The target is a CobQ/CobB/MinD/ParA nucleotide binding domain-containing protein from Vulcanisaeta.

Target sequence: MTIITVTSGNVGGVGKTTITLALLMNTKNMAYIDLSPDNRSLSLLLGLNPRTDIIDSVRGGKYMMYVRDGNAIIPIRHREYLELRQISEIAPKEVQRMLKALEKTLISNYGVENLIIDTMSTINLGLTRGTIETADKLLIPLIKERAELIRRSIPSVSVKYVIYAMNMVRESIKSSDTAAVIPYIEGANNQLEVADRIRNYVKNLIKAILE

Starting minibinder sequence: SDEERTRRKVEALNALIREFRRRGVEPPVEVHMAKDNGKFFFEFEIEFFADSSGNPDLREFFRRFNAILYAP

Co-folded model of the target and the binder:
Amino acid sequence: MTIITVTSGNVGGVGKTTITLALLMNTKNMAYIDLSPDNRSLSLLLGLNPRTDIIDSVRGGKYMMYVRDGNAIIPIRHREYLELRQISEIAPKEVQRMLKALEKTLISNYGVENLIIDTMSTINLGLTRGTIETADKLLIPLIKERAELIRRSIPSVSVKYVIYAMNMVRESIKSSDTAAVIPYIEGANNQLEVADRIRNYVKNLIKAILE
Amino acid sequence: SDEERTRRKVEALNALIREFRRRGVEPPVEVHMAKDNGKFFFEFEIEFFADSSGNPDLREFFRRFNAILYAP
């Protein structure tokens, strides 16, 4: 029973969703949840636009779940600006209740005990903050140029395990506190290709997630 | 084939749903087949809070559901 939140704090463009997709391509029996209603990056890369999502379902509806290649995927639907403003008002405690109910349903009904959540890059919004605060583990992608900014932007919360991954590395580096060093991928046409080509570099992240 | 395998599982899962409905048990999931880029996979509509741990009929349902879904 483990909730893993993928976050880079307030810093975007670090390959958060690409790493999440690489994990999805190389794991089984996991649930992958897109909780980034502002960009929908994971949902878009997977070509999924559900009729309803987990946020809608809190008010008594349903949400869509897809099972492919041995994993569950819970995408997020498209929202117009006005709907996005309403989401910005969700409190962290509401997010905690939502995620705990989802976790309980996935465990009791579908036998899925590990949830990986892709988040927004706006740390002070309740949806993002609640997702970080509810997590058992944080997976934090870093890039060399922004690692200090990323570390400073993540709040000091009582999270039991923090897993760092240095991403888009162009030159060999020494790493004392990262579980993975992932190279920059030259000549890739899209994020799906990048995720596929980094598969061997995420193995240690998978081990850390499953510990 | 991948389409055939997925279709057979969707049919079996829906047959299971119908069996439990005949028993007066309403499963908290609807099952459809989905397709993307030549791959076939499962699409579920799920009630938000559908914890079945306290309901023996639903525990039996999900045990059999998962056995079908994850069979080779």

All structures and binding outcomes described here are computed predictions, and none has been measured.

The first round applies K39L/F41Y to the binder's second strand, where K39 forms a salt bridge with target D69 and F41 rests against target L48, Y66 and R68. The pair seems to help predicted binding and is carried forward. L39 now lies against target R68, Y41 keeps the old ring's partners, and binder D2, A34 and D36 gain contacts with target R68, Y66 and G47, respectively. Closer packing may outweigh the lost salt bridge, but neither edit can be credited alone.

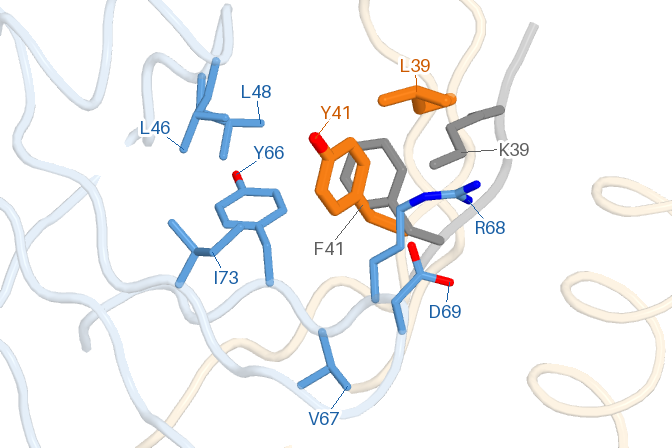
K39L/F41Y near target L48, Y66, R68 and D69, with old side chains in gray, new ones in orange and target residues in blue. The close-ups each come from a single predicted structure, whose polar contacts are dashed; some don't hold up in repeat predictions, and the text doesn't count them.

Round 2 tests F42V on the same strand, where F42 meets target V67 through both its side chain and a backbone hydrogen bond. The model suggests that affinity stays about where it was, and the edit is not kept. Valine retains only the backbone bond, while binder Y70 comes against target V67, perhaps compensating for the missing ring.

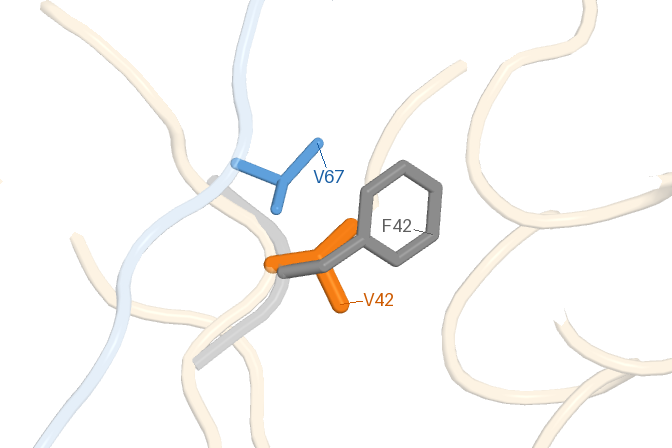
F42V beside target V67.

Round 3 makes A50G/F65I. The backbone of loop residue A50 hydrogen-bonds to target N109, and F65, in the second helix, leans on target Y110. This variant is predicted to bind far less tightly than the best design so far and is dropped. The binder adopts a different pose, with G50 making no lasting contact and I65 only grazing target N109. A more flexible loop, the loss of aromatic packing, or both could be responsible.

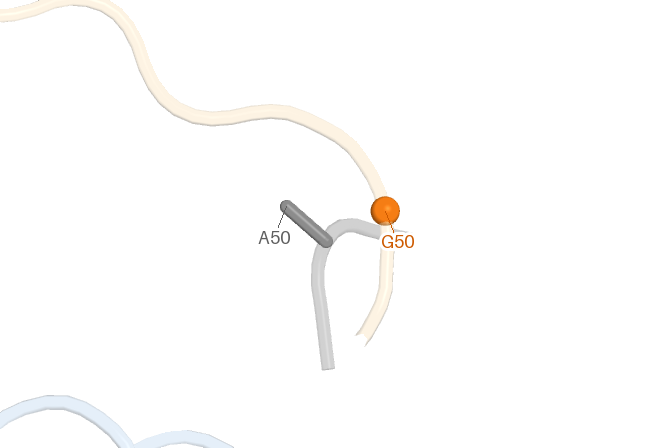
A50G, with the old binder laid onto the new pose and no target residue close enough to draw.

Round 4 introduces F44L. In the second strand, F44 pairs its backbone with target M65 and sets its ring against target M65, V67 and Y110. The edit seems to help binding in the model and is carried forward. Leucine preserves all these contacts, and gains elsewhere include a salt bridge from binder E43 to target R51. A smaller aliphatic side chain may fit this hydrophobic patch more easily than a ring, letting its neighbors settle.

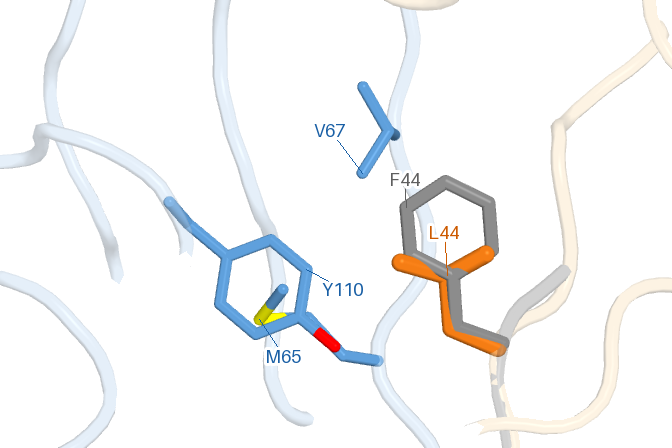
F44L among target M65, V67 and Y110.

Round 5 tests E47W/F48I where the second strand runs into a loop. E47 touches target K62, and F48 sits against the target's helical residues S57, V58, M98 and A101, as well as target I54. The model suggests much lower affinity, and the pair is discarded. W47 contacts target R51, K62 and M64, while I48 bonds to the backbone of target Y63 and meets target M65 and Y110. These were the partners of binder I46, so the strand may have slipped out of register.

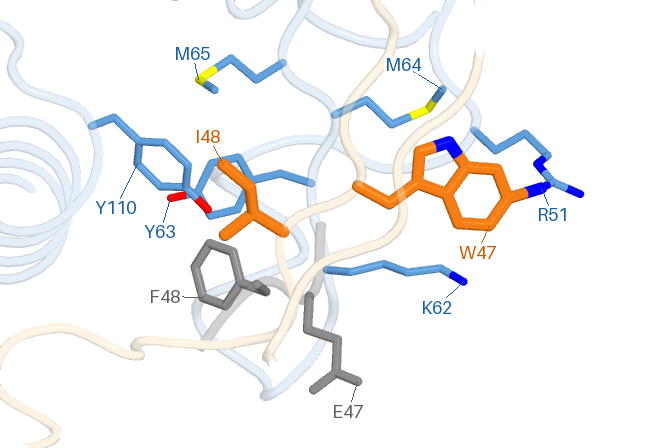
E47W/F48I near target R51, K62, Y63, M64, M65 and Y110, with the old binder laid onto the new pose.

Round 6 places S53P in the same loop, where serine only brushes target S108. The variant is expected to bind about as tightly as the best design so far and is not kept. Proline lightly touches target K104, and hydrogen bonds from binder A50, D51 and S52 to target S108 and N109 disappear. These bonds may be worth little, or new packing by binder E45 and F48 may offset their loss.

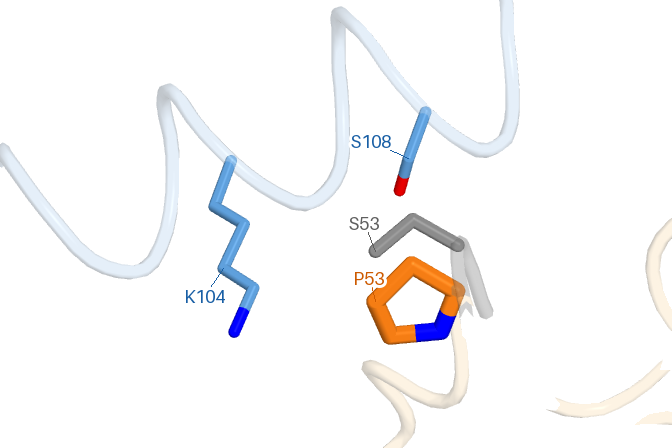
S53P near target K104 and S108.

Round 7 makes E43P in the middle of the second strand. E43 forms a salt bridge with target R51, lies against target M64 and Y66, and hydrogen-bonds to the latter. The edit seems to hurt predicted binding severely and is dropped. The pose shifts, leaving P43 against target R68 with none of the former contacts. Proline removes the charge, lacks a backbone amide hydrogen and fits poorly in a regular strand, so it probably disturbs the surrounding strand pairing too.

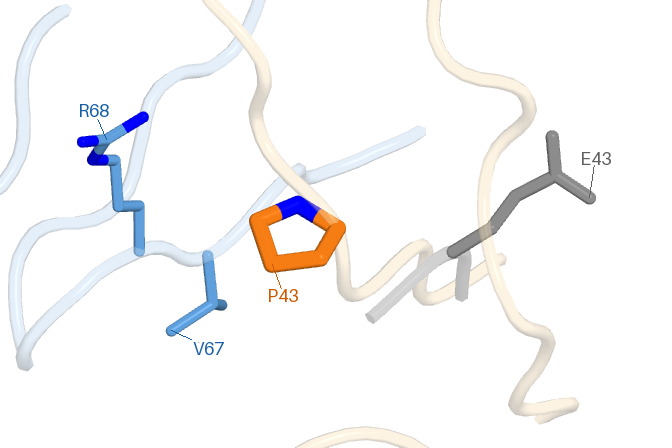
E43P near target V67 and R68, with the old binder laid onto the new pose.

Round 8 combines L44K/F65I. L44 pairs with the backbone of target M65 and touches target M65, V67 and Y110, the last of which also meets binder F65. The model suggests that affinity falls sharply, and neither edit is kept. The binder cannot be placed reliably, so no new contacts can be described. Burying a charge in a hydrophobic patch is a plausible cause, although F65I is also present in the large drop of round 3.

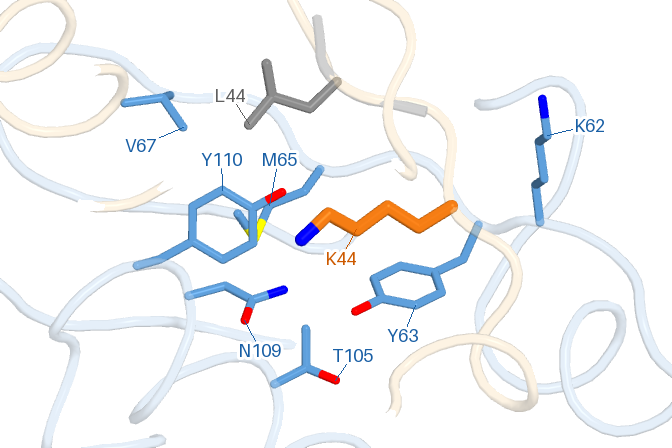
L44K near target M65, V67 and Y110, with the variant laid onto the earlier design's pose.

Round 9 tests Y41I/L44M in the second strand. Y41 spans target L48, Y66 and R68, while L44 covers target M65, V67 and Y110. The variant is predicted to bind much less tightly than the best design so far and is set aside. I41 reaches only target Y66. M44 keeps its hold on target M65 but trades target V67 and Y110 for Y66, and the contacts gained by binder D2, A34 and D36 in the first round vanish. Losing the broad ring may matter, but its effect cannot be separated from that of methionine.

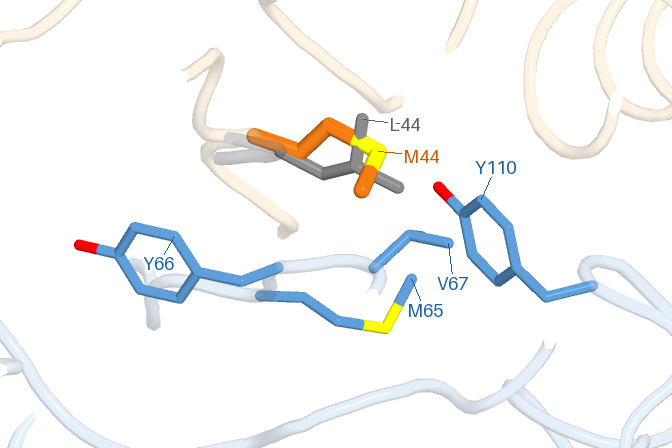
L44M among target M65, Y66, V67 and Y110.

Round 10 applies D36A/F42V. D36, in the first strand, lies against target loop residues G47 and L48, and F42 meets target V67. The pair seems to help predicted binding, and both edits are carried forward. A36 touches the same loop residues and V42 keeps just its backbone bond. Target V67 exchanges binder L44 for Y70, and binder D51 gains a salt bridge with target K104. Because F42V alone makes little difference on an earlier design, D36A is the likelier contributor, perhaps by removing a carboxylate from a nonpolar surface.

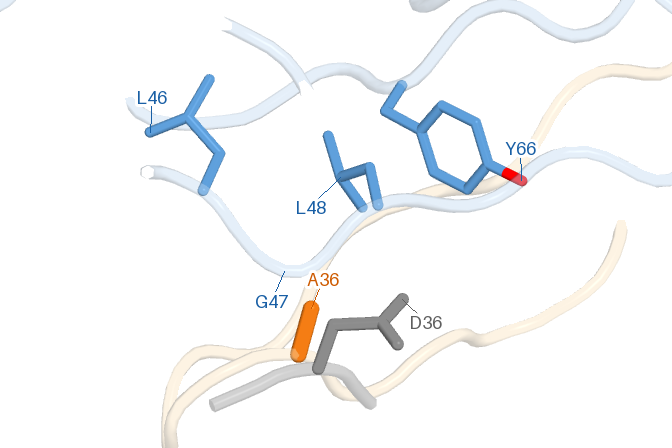
D36A near target L46, G47, L48 and Y66.

Round 11 makes L44I, where leucine now touches target M65 and Y110 and bonds to the backbone of the former. The model suggests essentially unchanged affinity, so leucine stays. Isoleucine holds the backbone bond without the side-chain packing, and binder F49 gains contact with target A101. Leucine's earlier advantage may therefore owe more to shedding the ring than to any particular contact.

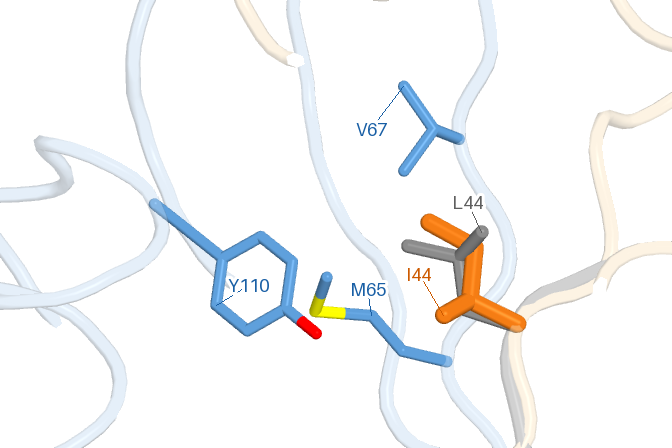
L44I near target M65, V67 and Y110.

Round 12 tests S52V at a loop serine whose backbone and side chain both hydrogen-bond to target N109. The variant is computed to bind about as tightly as the best design so far and is not adopted. Valine replaces those bonds with simple packing against target N109. As in round 6, the loop's hydrogen bonds appear dispensable, possibly because water competes for the same groups.

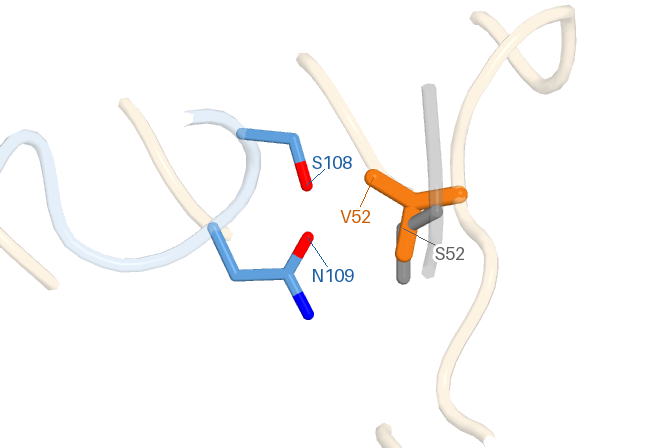
S52V beside target S108 and N109.

Round 13 pairs N37F/Y70N. Loop residue N37 hydrogen-bonds to the backbone of target L45 and L46. Y70, in the second helix, touches target V67 and bonds to the backbone of target Y110. Together the edits seem not to matter for predicted binding and are left behind. F37 lies against target L45, L46 and G47, N70 has no persistent contact, and binder L44 regains target V67. Each edit may be neutral, or a gain and a loss may cancel.

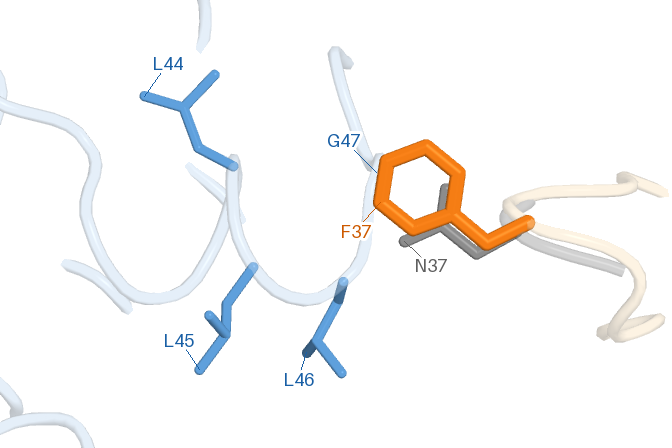
N37F near target L44, L45, L46 and G47.

Round 14 changes two loop residues with P28K/D51P. P28 scarcely reaches target N109, whereas D51 lies against target K104 and forms a salt bridge with it. The model suggests that affinity remains about the same, and the pair is not kept. K28 makes no stable contact, and P51 skims target K104, T105, S108 and N109. New contacts from binder F49 and S52 to that target helix may make up for the salt bridge.

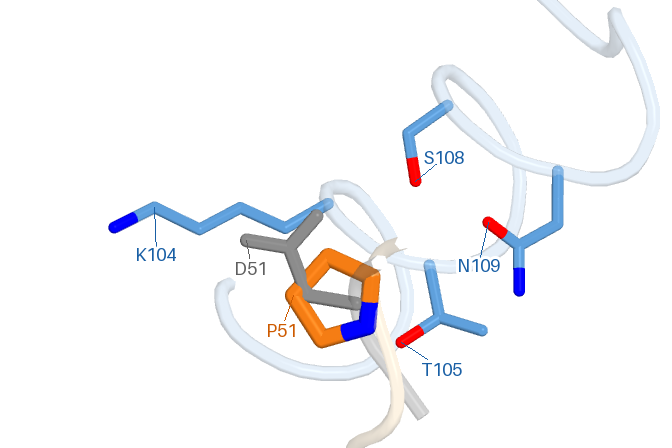
D51P beside target K104, T105, S108 and N109.

Round 15 applies N37S/E45W. N37 bonds to the backbone of target L45 and L46, while strand residue E45 forms a salt bridge with target R51 and touches target K62 and M64. The variant is predicted to bind about as well as the best design so far, which stays in place. S37 keeps the bond to target L46, and W45 rests on target R51 and M64. Tryptophan's flat face may substitute for the charge pairing with arginine.

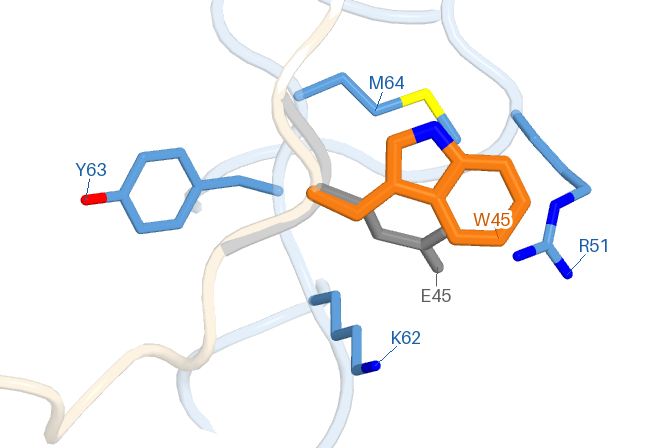
E45W near target R51, K62, Y63 and M64.

Round 16 makes F40L/E45Q in the second strand. F40 hydrogen-bonds to target R68 through its backbone, and E45 again starts against target R51, K62 and M64. The edits seem to have little bearing on modelled binding and are not retained. L40 preserves the backbone bond, and Q45 keeps the packing but loses the salt bridge. Together with round 15, this suggests that position 45 does not need a negative charge.

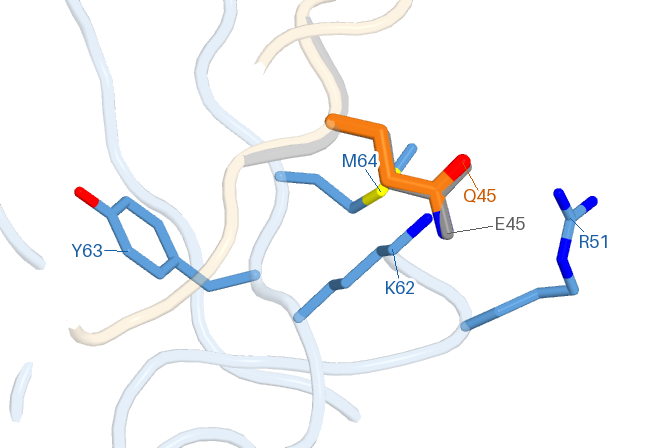
E45Q near target R51, K62, Y63 and M64.

Round 17 tests V42A, at a strand residue whose only contact is a backbone hydrogen bond with target V67. The model suggests that the edit leaves affinity roughly where it was, and valine stays. Alanine makes the same bond. Its persistence with phenylalanine, valine and alanine implies that this position works mainly through its backbone.

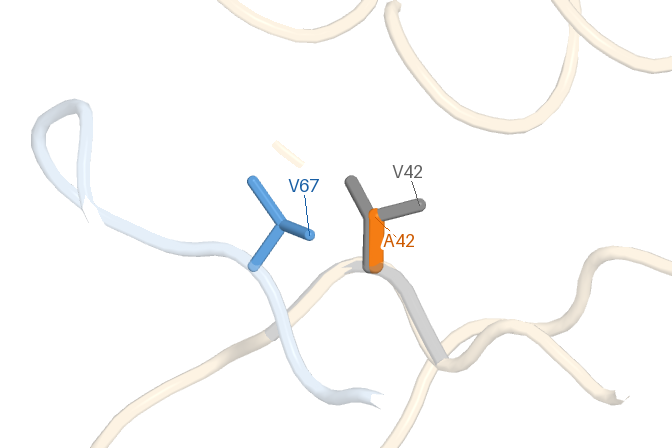
V42A beside target V67.

Round 18 introduces F40W, where phenylalanine engages target R68 only through its backbone. The variant is expected to bind about as tightly as the best design so far and is not carried forward. Tryptophan keeps that hydrogen bond and adds no contact, so the larger ring, like leucine before it, probably contributes little to the interface.

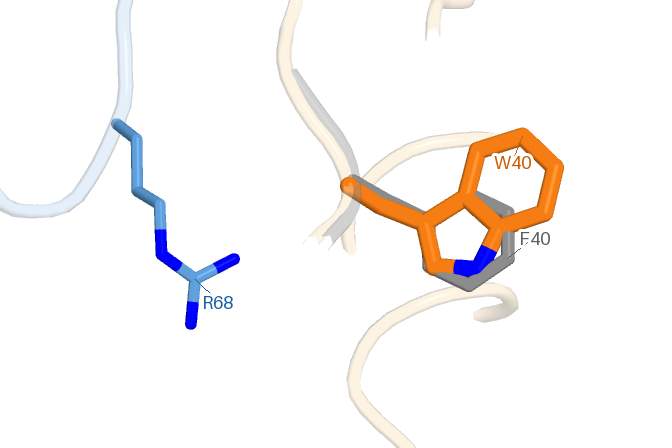
F40W beside target R68.

The best design overall is that of round 10, which carries D36A/K39L/F41Y/F42V/F44L. It is predicted to bind far better than the starting design, and its interface is modelled with confidence.

Final sequence: SDEERTRRKVEALNALIREFRRRGVEPPVEVHMAKANGLFYVELEIEFFADSSGNPDLREFFRRFNAILYAP

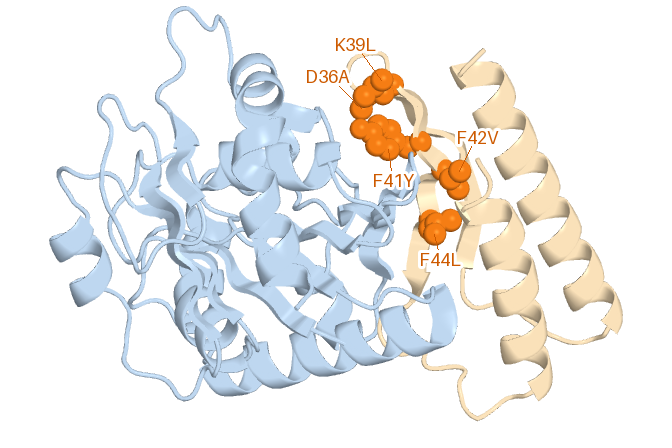
The whole final complex, with the target in pale blue, the binder in pale orange and the side chains that differ from the start as orange spheres.

Against this target, the predictions favor a binder strand that pairs with the target's own, with backbone hydrogen bonds from binder positions 42, 44 and 46 to target V67, M65 and Y63. Position 44 does best with a branched aliphatic residue, leucine or isoleucine. The favored designs have an aromatic ring at 41 across target L48, Y66 and R68, with leucine at 39, and a small uncharged residue at 36 seems to suit the loop at target G47 and L48. They also retain E43 against target Y66, F48 against the target's helices, and the hydrophobic I46, F62 and F65 around target Y110, although the separate worth of these side chains is not established.

The predictions are tolerant of the side chains tried at binder positions 40, 42, 52 and 53, and, in paired edits, at 28, 37, 45, 51 and 70. They disfavor proline at 43 within the pairing strand. On the less specific evidence of paired edits, they also argue against a charge at 44, glycine at 50, and replacing the ring at 41, 48 or 65 with isoleucine.